Side-chain replacements in a nanobody against phosphoribosyl-ATP pyrophosphatase

A lone tyrosine stands among the arginines, acidic residues and hydrophobic side chains of a mostly helical site on phosphoribosyl-ATP pyrophosphatase from Burkholderia pseudomallei. This enzyme is the target, and the binder is a nanobody that meets it with the loops CDR1, CDR2 and CDR3. Nothing here is measured in a laboratory: structures and outcomes alike are computed.

Target sequence: MTQSTTEDTLLRLAAVIDSRKGGDPEQSYVSRLFHKGDDAILKKIGEEATEVVLAAKDVRQGGAPSALVGEVADLWFHCLVALSHFDLSPADVIAELERREGMSGIEEKALRKRREREENGG

Starting nanobody: QVQLQESGGGLVQAGGSLRLSCTTSGFGLDLSVFSWFRQAPGEEREFVGRIIIVLRSTRYADSVKGRFTISRDNAKNTFYLQMNSLKTEDTAVYYCAARELGRKEDYWGQGTQVTVSS

Computed backbone of the complex, before any changes:
Amino acid sequence: MTQSTTEDTLLRLAAVIDSRKGGDPEQSYVSRLFHKGDDAILKKIGEEATEVVLAAKDVRQGGAPSALVGEVADLWFHCLVALSHFDLSPADVIAELERREGMSGIEEKALRKRREREENGG
Amino acid sequence: QVQLQESGGGLVQAGGSLRLSCTTSGFGLDLSVFSWFRQAPGEEREFVGRIIIVLRSTRYADSVKGRFTISRDNAKNTFYLQMNSLKTEDTAVYYCAARELGRKEDYWGQGTQVTVSS
């Protein structure tokens, strides 16, 4: 199914990116980014984010939606490189998003327990 | 320095098969898009197919779907275009092209001639 395959694909891409740390800058773009350091990686994120904005505005004016998809893909790619550079992965991002949903549930549960105590004391 | 070199072109009879090779240097295969294009005399270059290794993604032009297959040799920096059931309209110069994911720059080979005789 595309859902399972999509998650596996993202994780596989991240793993291959991570494997390029310490690699030959002449053999791989990603190895070259890691060699240049975090400022180079962060610059690419800013550049691709701008390209996403421009492509989106172009779609409103009749431009190809596929161009927007391409710029988003480039942005995601460089975000994955940045995560790897700081020894993180897309799994850490998913875990943070899940934590936020769990935090909302914990907060609601704590509020419910407080209301139950007040009602019983009453 | 990225370099691409096509080989395997030649003369083949209609209905026959031919395998083109694209040998690469200067970048790794796993984070690259590899494409084949072709150009017949007096026509614009047209897309034939592409493979993105890490994404396990392939796509082919409708005119070649089911007849052509792109593959890779994991032990070599080489990817292939297997062309089966060749037709005279497949006659063209075939180019391999590559682009690293995250970049916009395309690299091109010099081309290899494929001629399909009736």

Numbering is sequential along each chain and follows no antibody scheme. Every replacement is in the binder, and each mutant is made from and compared with the working design, the best so far.

1. How is affinity affected by changing aspartate 30 to serine in CDR1, with leucine 101 to phenylalanine and glycine 102 to serine in CDR3? Predicted affinity decreases sharply, so the starting design stays. In that design Leu101 rests against target Phe77, Asp30 grazes target Val16 and Arg20, and Gly102 lies close to target Tyr29, Glu48, Asp74, Phe77 and His78. There may be little room for larger CDR3 residues, but the mutant has no reliable pose in which to check.

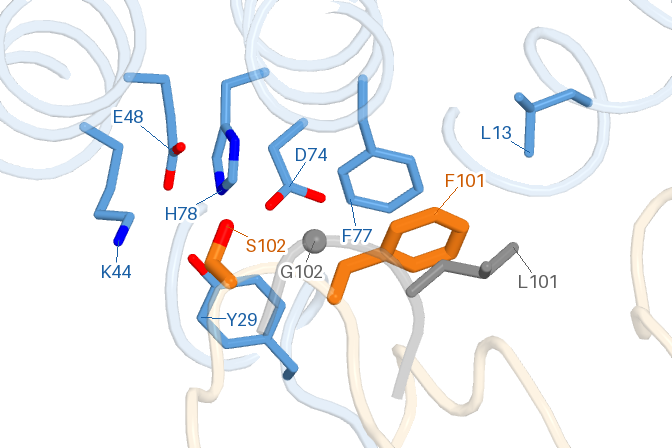
Glycine 102 to serine and leucine 101 to phenylalanine are laid onto the earlier pose near target Tyr29, Phe77 and His78, with old side chains gray, new ones orange and target residues blue. Only one of the repeated predictions is pictured each time, with dashes for its possible hydrogen bonds; the description keeps to bonds found in a majority of the models.

2. What happens to binding on changing glycine 26 to threonine, phenylalanine 27 to alanine and glycine 28 to aspartate, all in CDR1? Modelled binding improves, and this becomes the working design. Where Gly28 has no steady partner, Asp28 forms a salt bridge with target Arg20 and a hydrogen bond with target Ser28. Ala27 gives up the ring's packing against target Gln27, which position 26 only brushes in either form. The new charge pair is a plausible cause, though it is not tested alone.

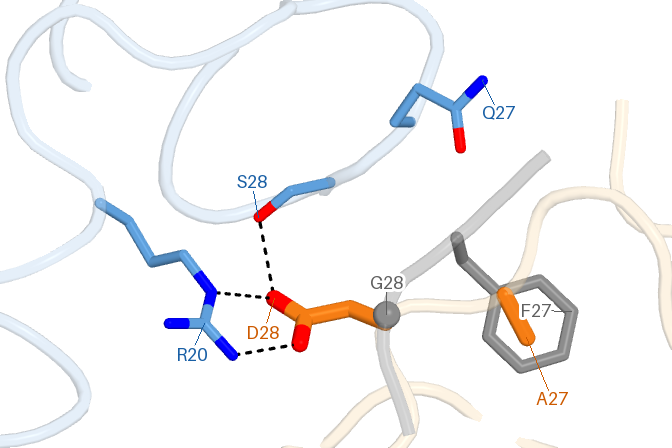
Glycine 28 to aspartate and phenylalanine 27 to alanine appear beside target Arg20, Gln27 and Ser28.

3. Should you avoid changing arginine 56 to tryptophan in CDR2 and arginine 103 to tyrosine in CDR3? Yes, predicted binding drops, and neither is kept. Arg56 sits near target Arg12 and Arg103 near target Arg32, so the replacements remove potential repulsions. Trp56 still lies against target Arg12 and Tyr103 against target Tyr29, so the contacts do not explain the loss.

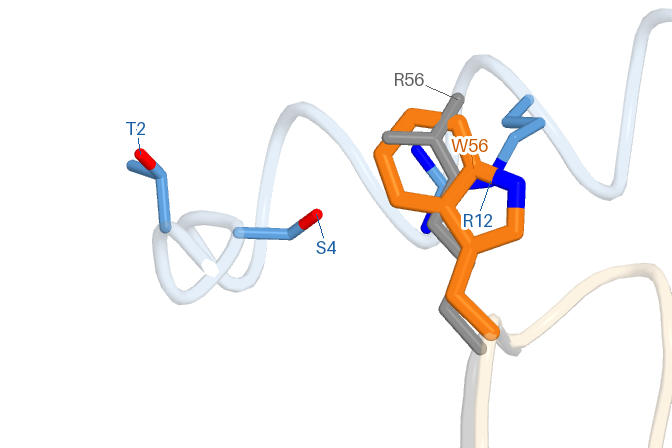
Arginine 56 to tryptophan is shown with target Thr2, Ser4 and Arg12.

4. Which way does affinity move with aspartate 28 to tryptophan, valine 54 to threonine and leucine 101 to arginine, one in each loop? Far downward in the prediction, and the working design stands. The mutant cannot be placed with confidence, but each replacement has a possible cost. Tryptophan lacks the charge that pairs with target Arg20, threonine brings a hydroxyl to where Val54 meets target Leu13 and Val16, and arginine puts a charge where leucine meets target Phe77.

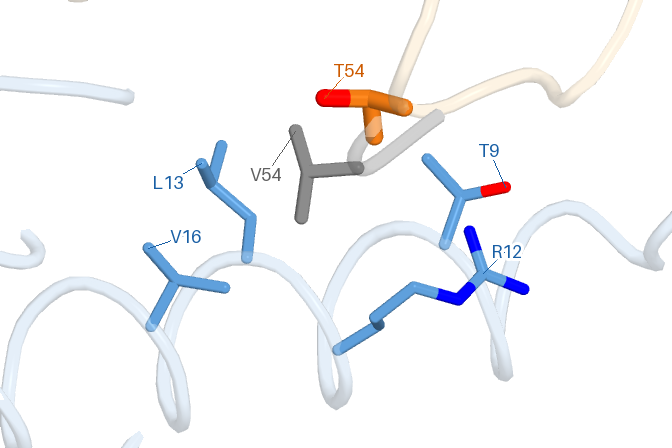
Valine 54 to threonine is shown among target Thr9, Arg12, Leu13 and Val16.

5. What is the effect on affinity of alanine 27 to arginine and valine 54 to leucine? Computed affinity decreases greatly, and the mutant is set aside. Arg27 gains a hydrogen bond to target Gln27, while Leu54 keeps the backbone hydrogen bond to target Arg12 but loses target Val16. Elsewhere, binder Leu31 no longer presses on target Ile17, nor binder Glu100 on target Tyr29. These distant losses suggest that the whole binder sits differently.

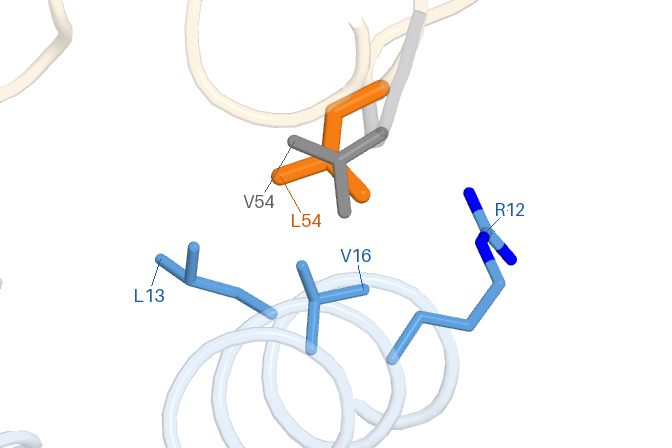
Valine 54 to leucine appears with target Arg12, Leu13 and Val16.

6. How does binding fare with leucine 31 to valine in CDR1 and leucine 101 to methionine in CDR3? It is predicted to suffer badly, so both leucines stay. Leu31 reaches target Val16, Ile17 and Val30, and Leu101 covers target Phe77. Both replacements are still hydrophobic, which hints that length and shape matter, although no dependable pose emerges to show how.

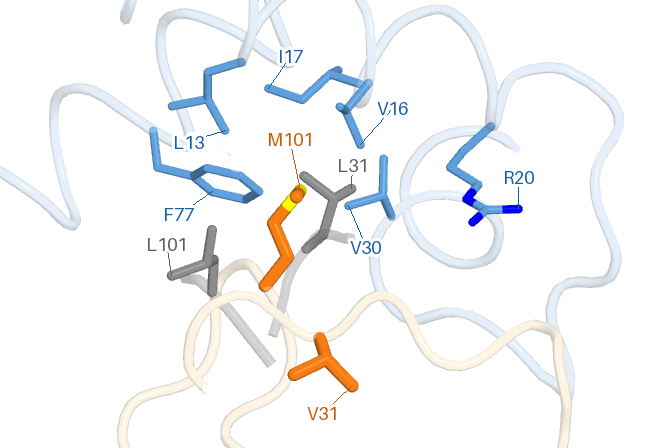
Leucine 101 to methionine and leucine 31 to valine are drawn near target Val16, Ile17, Val30 and Phe77.

7. Are valine 54 to phenylalanine, leucine 55 to tryptophan and arginine 56 to asparagine a CDR2 combination to avoid? Yes, modelled binding drops, and nothing carries forward. Both new rings reach target Thr9, and Phe54 still touches target Arg12, Leu13 and Val16. However, its backbone hydrogen bond to that arginine disappears, Asn56 has no steady partner, and binder Leu31 loses target Ile17. The extra packing apparently fails to make up for these losses.

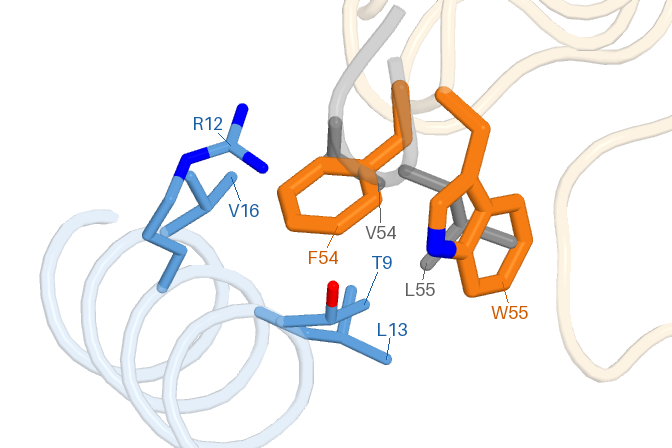
Valine 54 to phenylalanine and leucine 55 to tryptophan are shown with target Thr9, Arg12, Leu13 and Val16.

8. Where does affinity go with threonine 26 to glycine and arginine 56 to glycine? Predicted affinity stays about where it is, and the working design is unchanged. Gly26 only skims target Glu26 and Gln27. Gly56 sheds both the packing against target Arg12 and the like charge beside it, effects that may cancel.

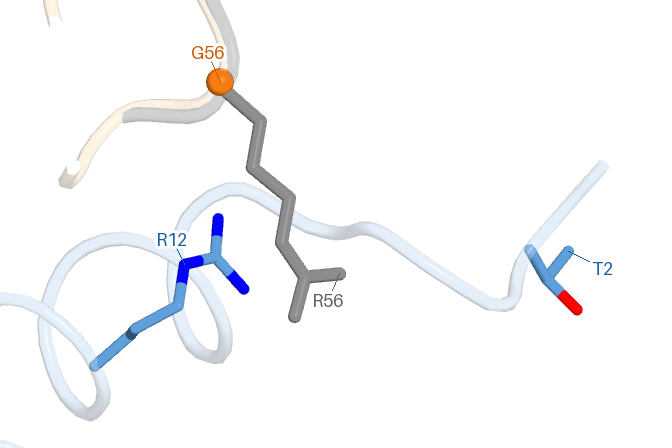
Arginine 56 to glycine appears beside target Thr2 and Arg12.

9. How does affinity respond to threonine 26 to glycine with arginine 103 to glutamine? Computed affinity increases, and both replacements enter the working design. Gln103 keeps the contact with target Tyr29 without holding a positive charge near target Arg32. Position 26 remains peripheral, so relief of repulsion is the likelier explanation, though the glutamine is never tried by itself.

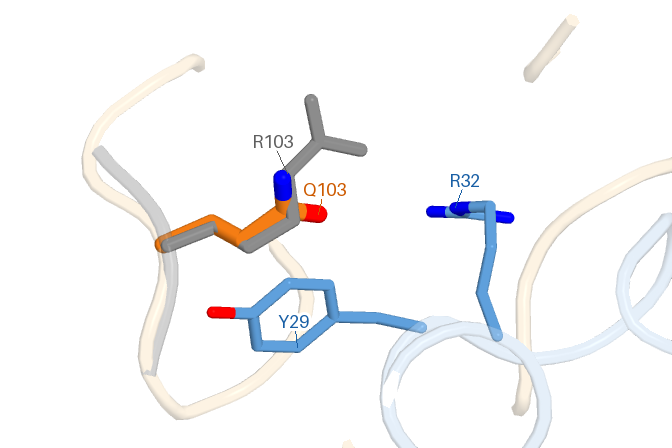
Arginine 103 to glutamine is shown with target Tyr29 and Arg32.

10. What do alanine 27 to phenylalanine and aspartate 30 to glutamate do to binding? Predicted binding is essentially unaltered, and the pair is not adopted. Glu30 keeps the salt bridge that Asp30 now makes with target Arg20, and its longer side chain also reaches target Val16. Phe27, for all its bulk, only grazes target Gln27, as alanine does.

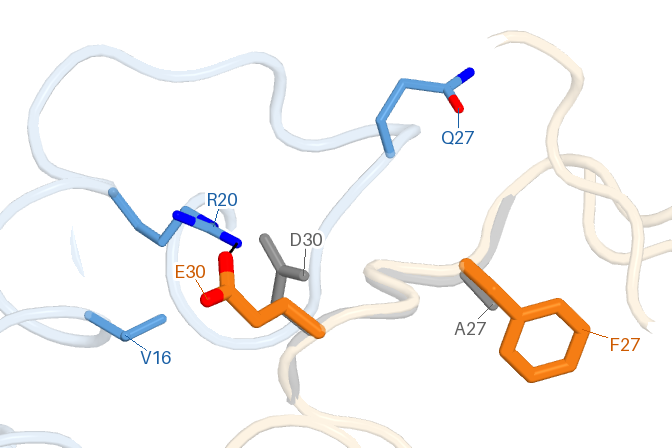
Aspartate 30 to glutamate and alanine 27 to phenylalanine are drawn with target Val16, Arg20 and Gln27.

11. Should you avoid aspartate 30 to glutamate together with phenylalanine 34 to leucine in CDR1? No, the pair boosts predicted binding and gives the new working design. Glu30 again adds target Val16 to its salt bridge, although binder Asp28 loses its packing against target Arg20 and binder Leu31 loses target Ile17. Neither residue at position 34 steadily touches the target. Leu34 may reshape the loops indirectly, or Phe27 may mask a benefit of Glu30 in the previous mutant; the contacts cannot decide.

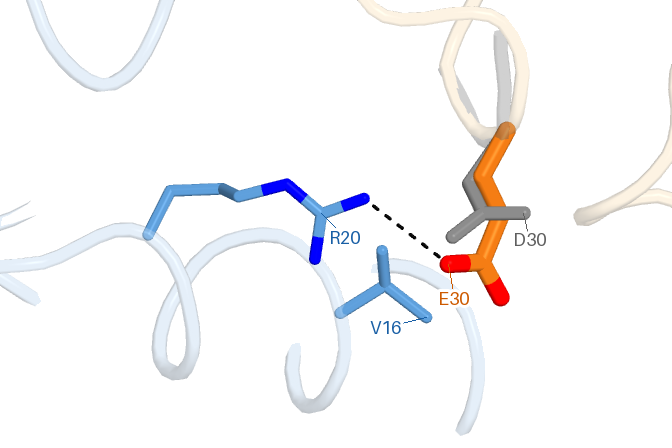
Aspartate 30 to glutamate appears beside target Val16 and Arg20.

12. In which direction does affinity move with glutamate 30 to aspartate, glutamate 100 to valine and leucine 101 to methionine? Steeply downward, as modelled, so none is kept. Glu100 in CDR3 lies against target Tyr29 and hydrogen-bonds to its backbone, whereas valine does neither. Asp30 trades target Val16 for a hydrogen bond to target Ser28, and Met101 touches target Leu13 and Val16 as well as Phe77. Losing the hold on the tyrosine may outweigh those additions.

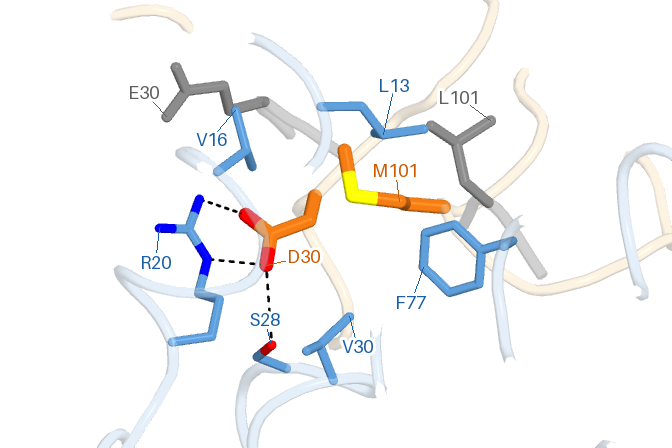
Leucine 101 to methionine and glutamate 30 to aspartate are shown near target Leu13, Val16, Arg20, Ser28 and Phe77.

13. What becomes of affinity with valine 54 to tryptophan and glutamine 103 to tryptophan? It is predicted to decrease sharply, and the working design stands. Trp103 still leans on target Tyr29. Trp54 touches target Thr9 and Leu13 but loses target Val16 and Arg12, including the backbone hydrogen bond. The ring is probably too large for the space valine occupies, though Trp103 may contribute too.

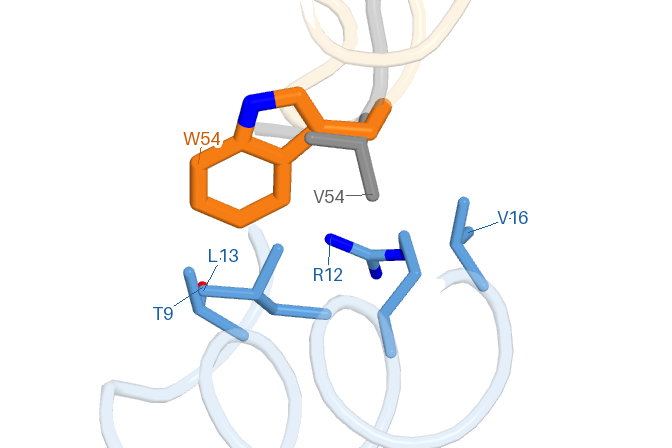
Valine 54 to tryptophan is drawn among target Thr9, Arg12, Leu13 and Val16.

14. How would you characterise the effect of arginine 56 to glutamate and glutamate 100 to leucine? It is very unfavourable for computed binding, and the mutant is dropped. Glu56 turns the like-charge pairing with target Arg12 into a salt bridge. Leu100, however, lacks glutamate's hydrogen bond to target Tyr29 and hardly meets that residue. As in mutant 12, removing Glu100 accompanies a large loss, which suggests that it anchors CDR3.

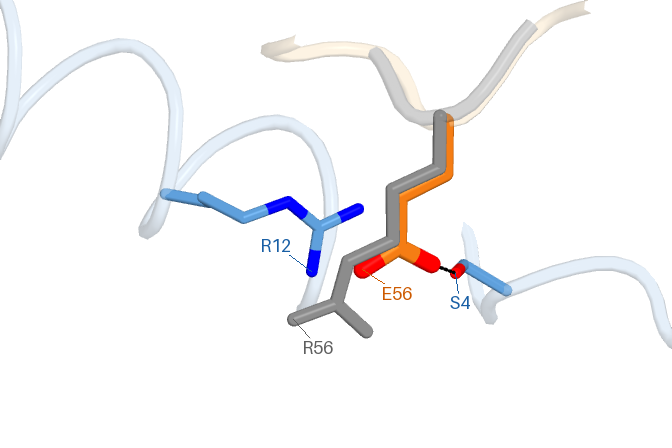
Arginine 56 to glutamate appears with target Ser4 and Arg12.

15. Should alanine 27 to phenylalanine, aspartate 28 to leucine and isoleucine 53 to leucine be avoided as a set? Yes, predicted binding drops a long way, and none carries forward. Leu28 touches target Arg20 but forfeits the salt bridge, the hydrogen bond to target Ser28 and a backbone hydrogen bond with target Gln27. Position 27 stays marginal, position 53 in CDR2 has no steady contact either way, and binder Glu100 gains target Ser28. The lost polar network is the most likely cause.

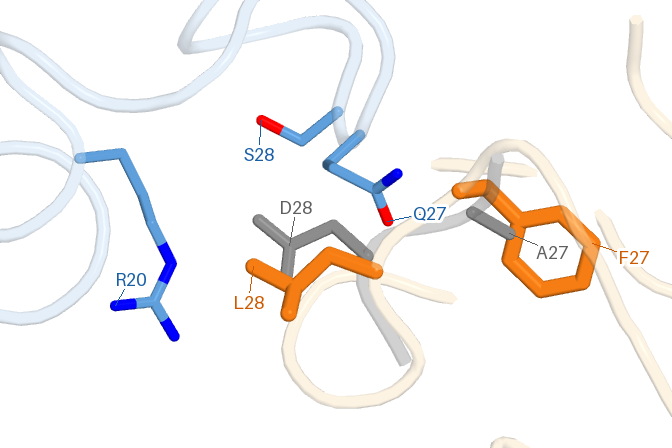
Aspartate 28 to leucine and alanine 27 to phenylalanine are shown with target Arg20, Gln27 and Ser28.

16. Which way does affinity go with aspartate 28 to histidine, arginine 56 to glutamate and glycine 102 to tryptophan? Predicted affinity moves far downward, leaving the working design in place. Without a trustworthy pose, the reasons can only be inferred. Histidine removes a negative charge beside target Arg20, and tryptophan probably crowds the space between binder position 102 and target Tyr29, Phe77 and His78.

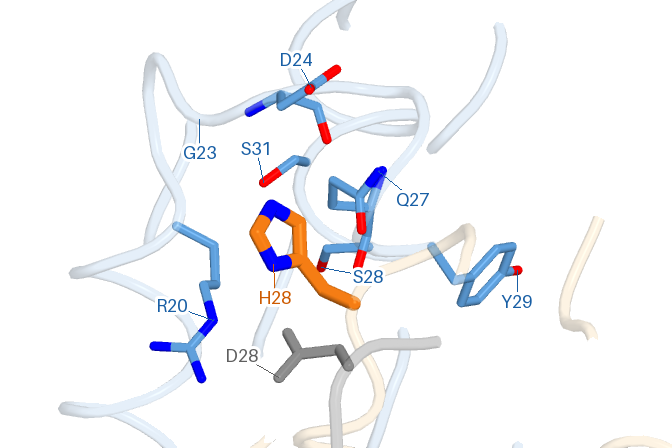
Aspartate 28 to histidine is laid onto the earlier pose near target Arg20, Gln27 and Ser28.

The best of the series is mutant 11, which has a confidently modelled interface and is predicted to bind far better than the start. It carries phenylalanine 27 to alanine, glycine 28 to aspartate, aspartate 30 to glutamate, phenylalanine 34 to leucine and arginine 103 to glutamine.

Final nanobody: QVQLQESGGGLVQAGGSLRLSCTTSGADLELSVLSWFRQAPGEEREFVGRIIIVLRSTRYADSVKGRFTISRDNAKNTFYLQMNSLKTEDTAVYYCAARELGQKEDYWGQGTQVTVSS

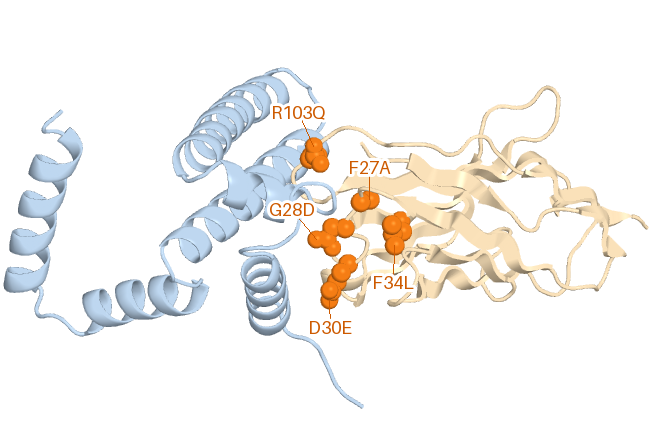
The whole final complex is shown with the target pale blue, the binder pale orange and the side chains that differ from the start as orange spheres.

Because the replacements come in groups, the lessons for single positions are inferences. In CDR1, the predictions favour acidic Asp28 and Glu30 around target Arg20, with Leu31 against target Val16 and Val30. In CDR2 they favour compact, hydrophobic Val54 on target Leu13 and Val16, its backbone bonded to target Arg12. In CDR3 they favour Glu100 and uncharged Gln103 at target Tyr29, Leu101 on target Phe77, and glycine at 102. Binder Lys104, never varied, supplies a positive charge to target Glu48, Glu71 and Asp74.

The predictions disfavour mutants that enlarge binder position 54 or 102, replace Leu31 or Leu101, or give up the carboxylate at 28 or 100. Across this series, they favour matched charges and closely fitting side chains over added aromatic bulk.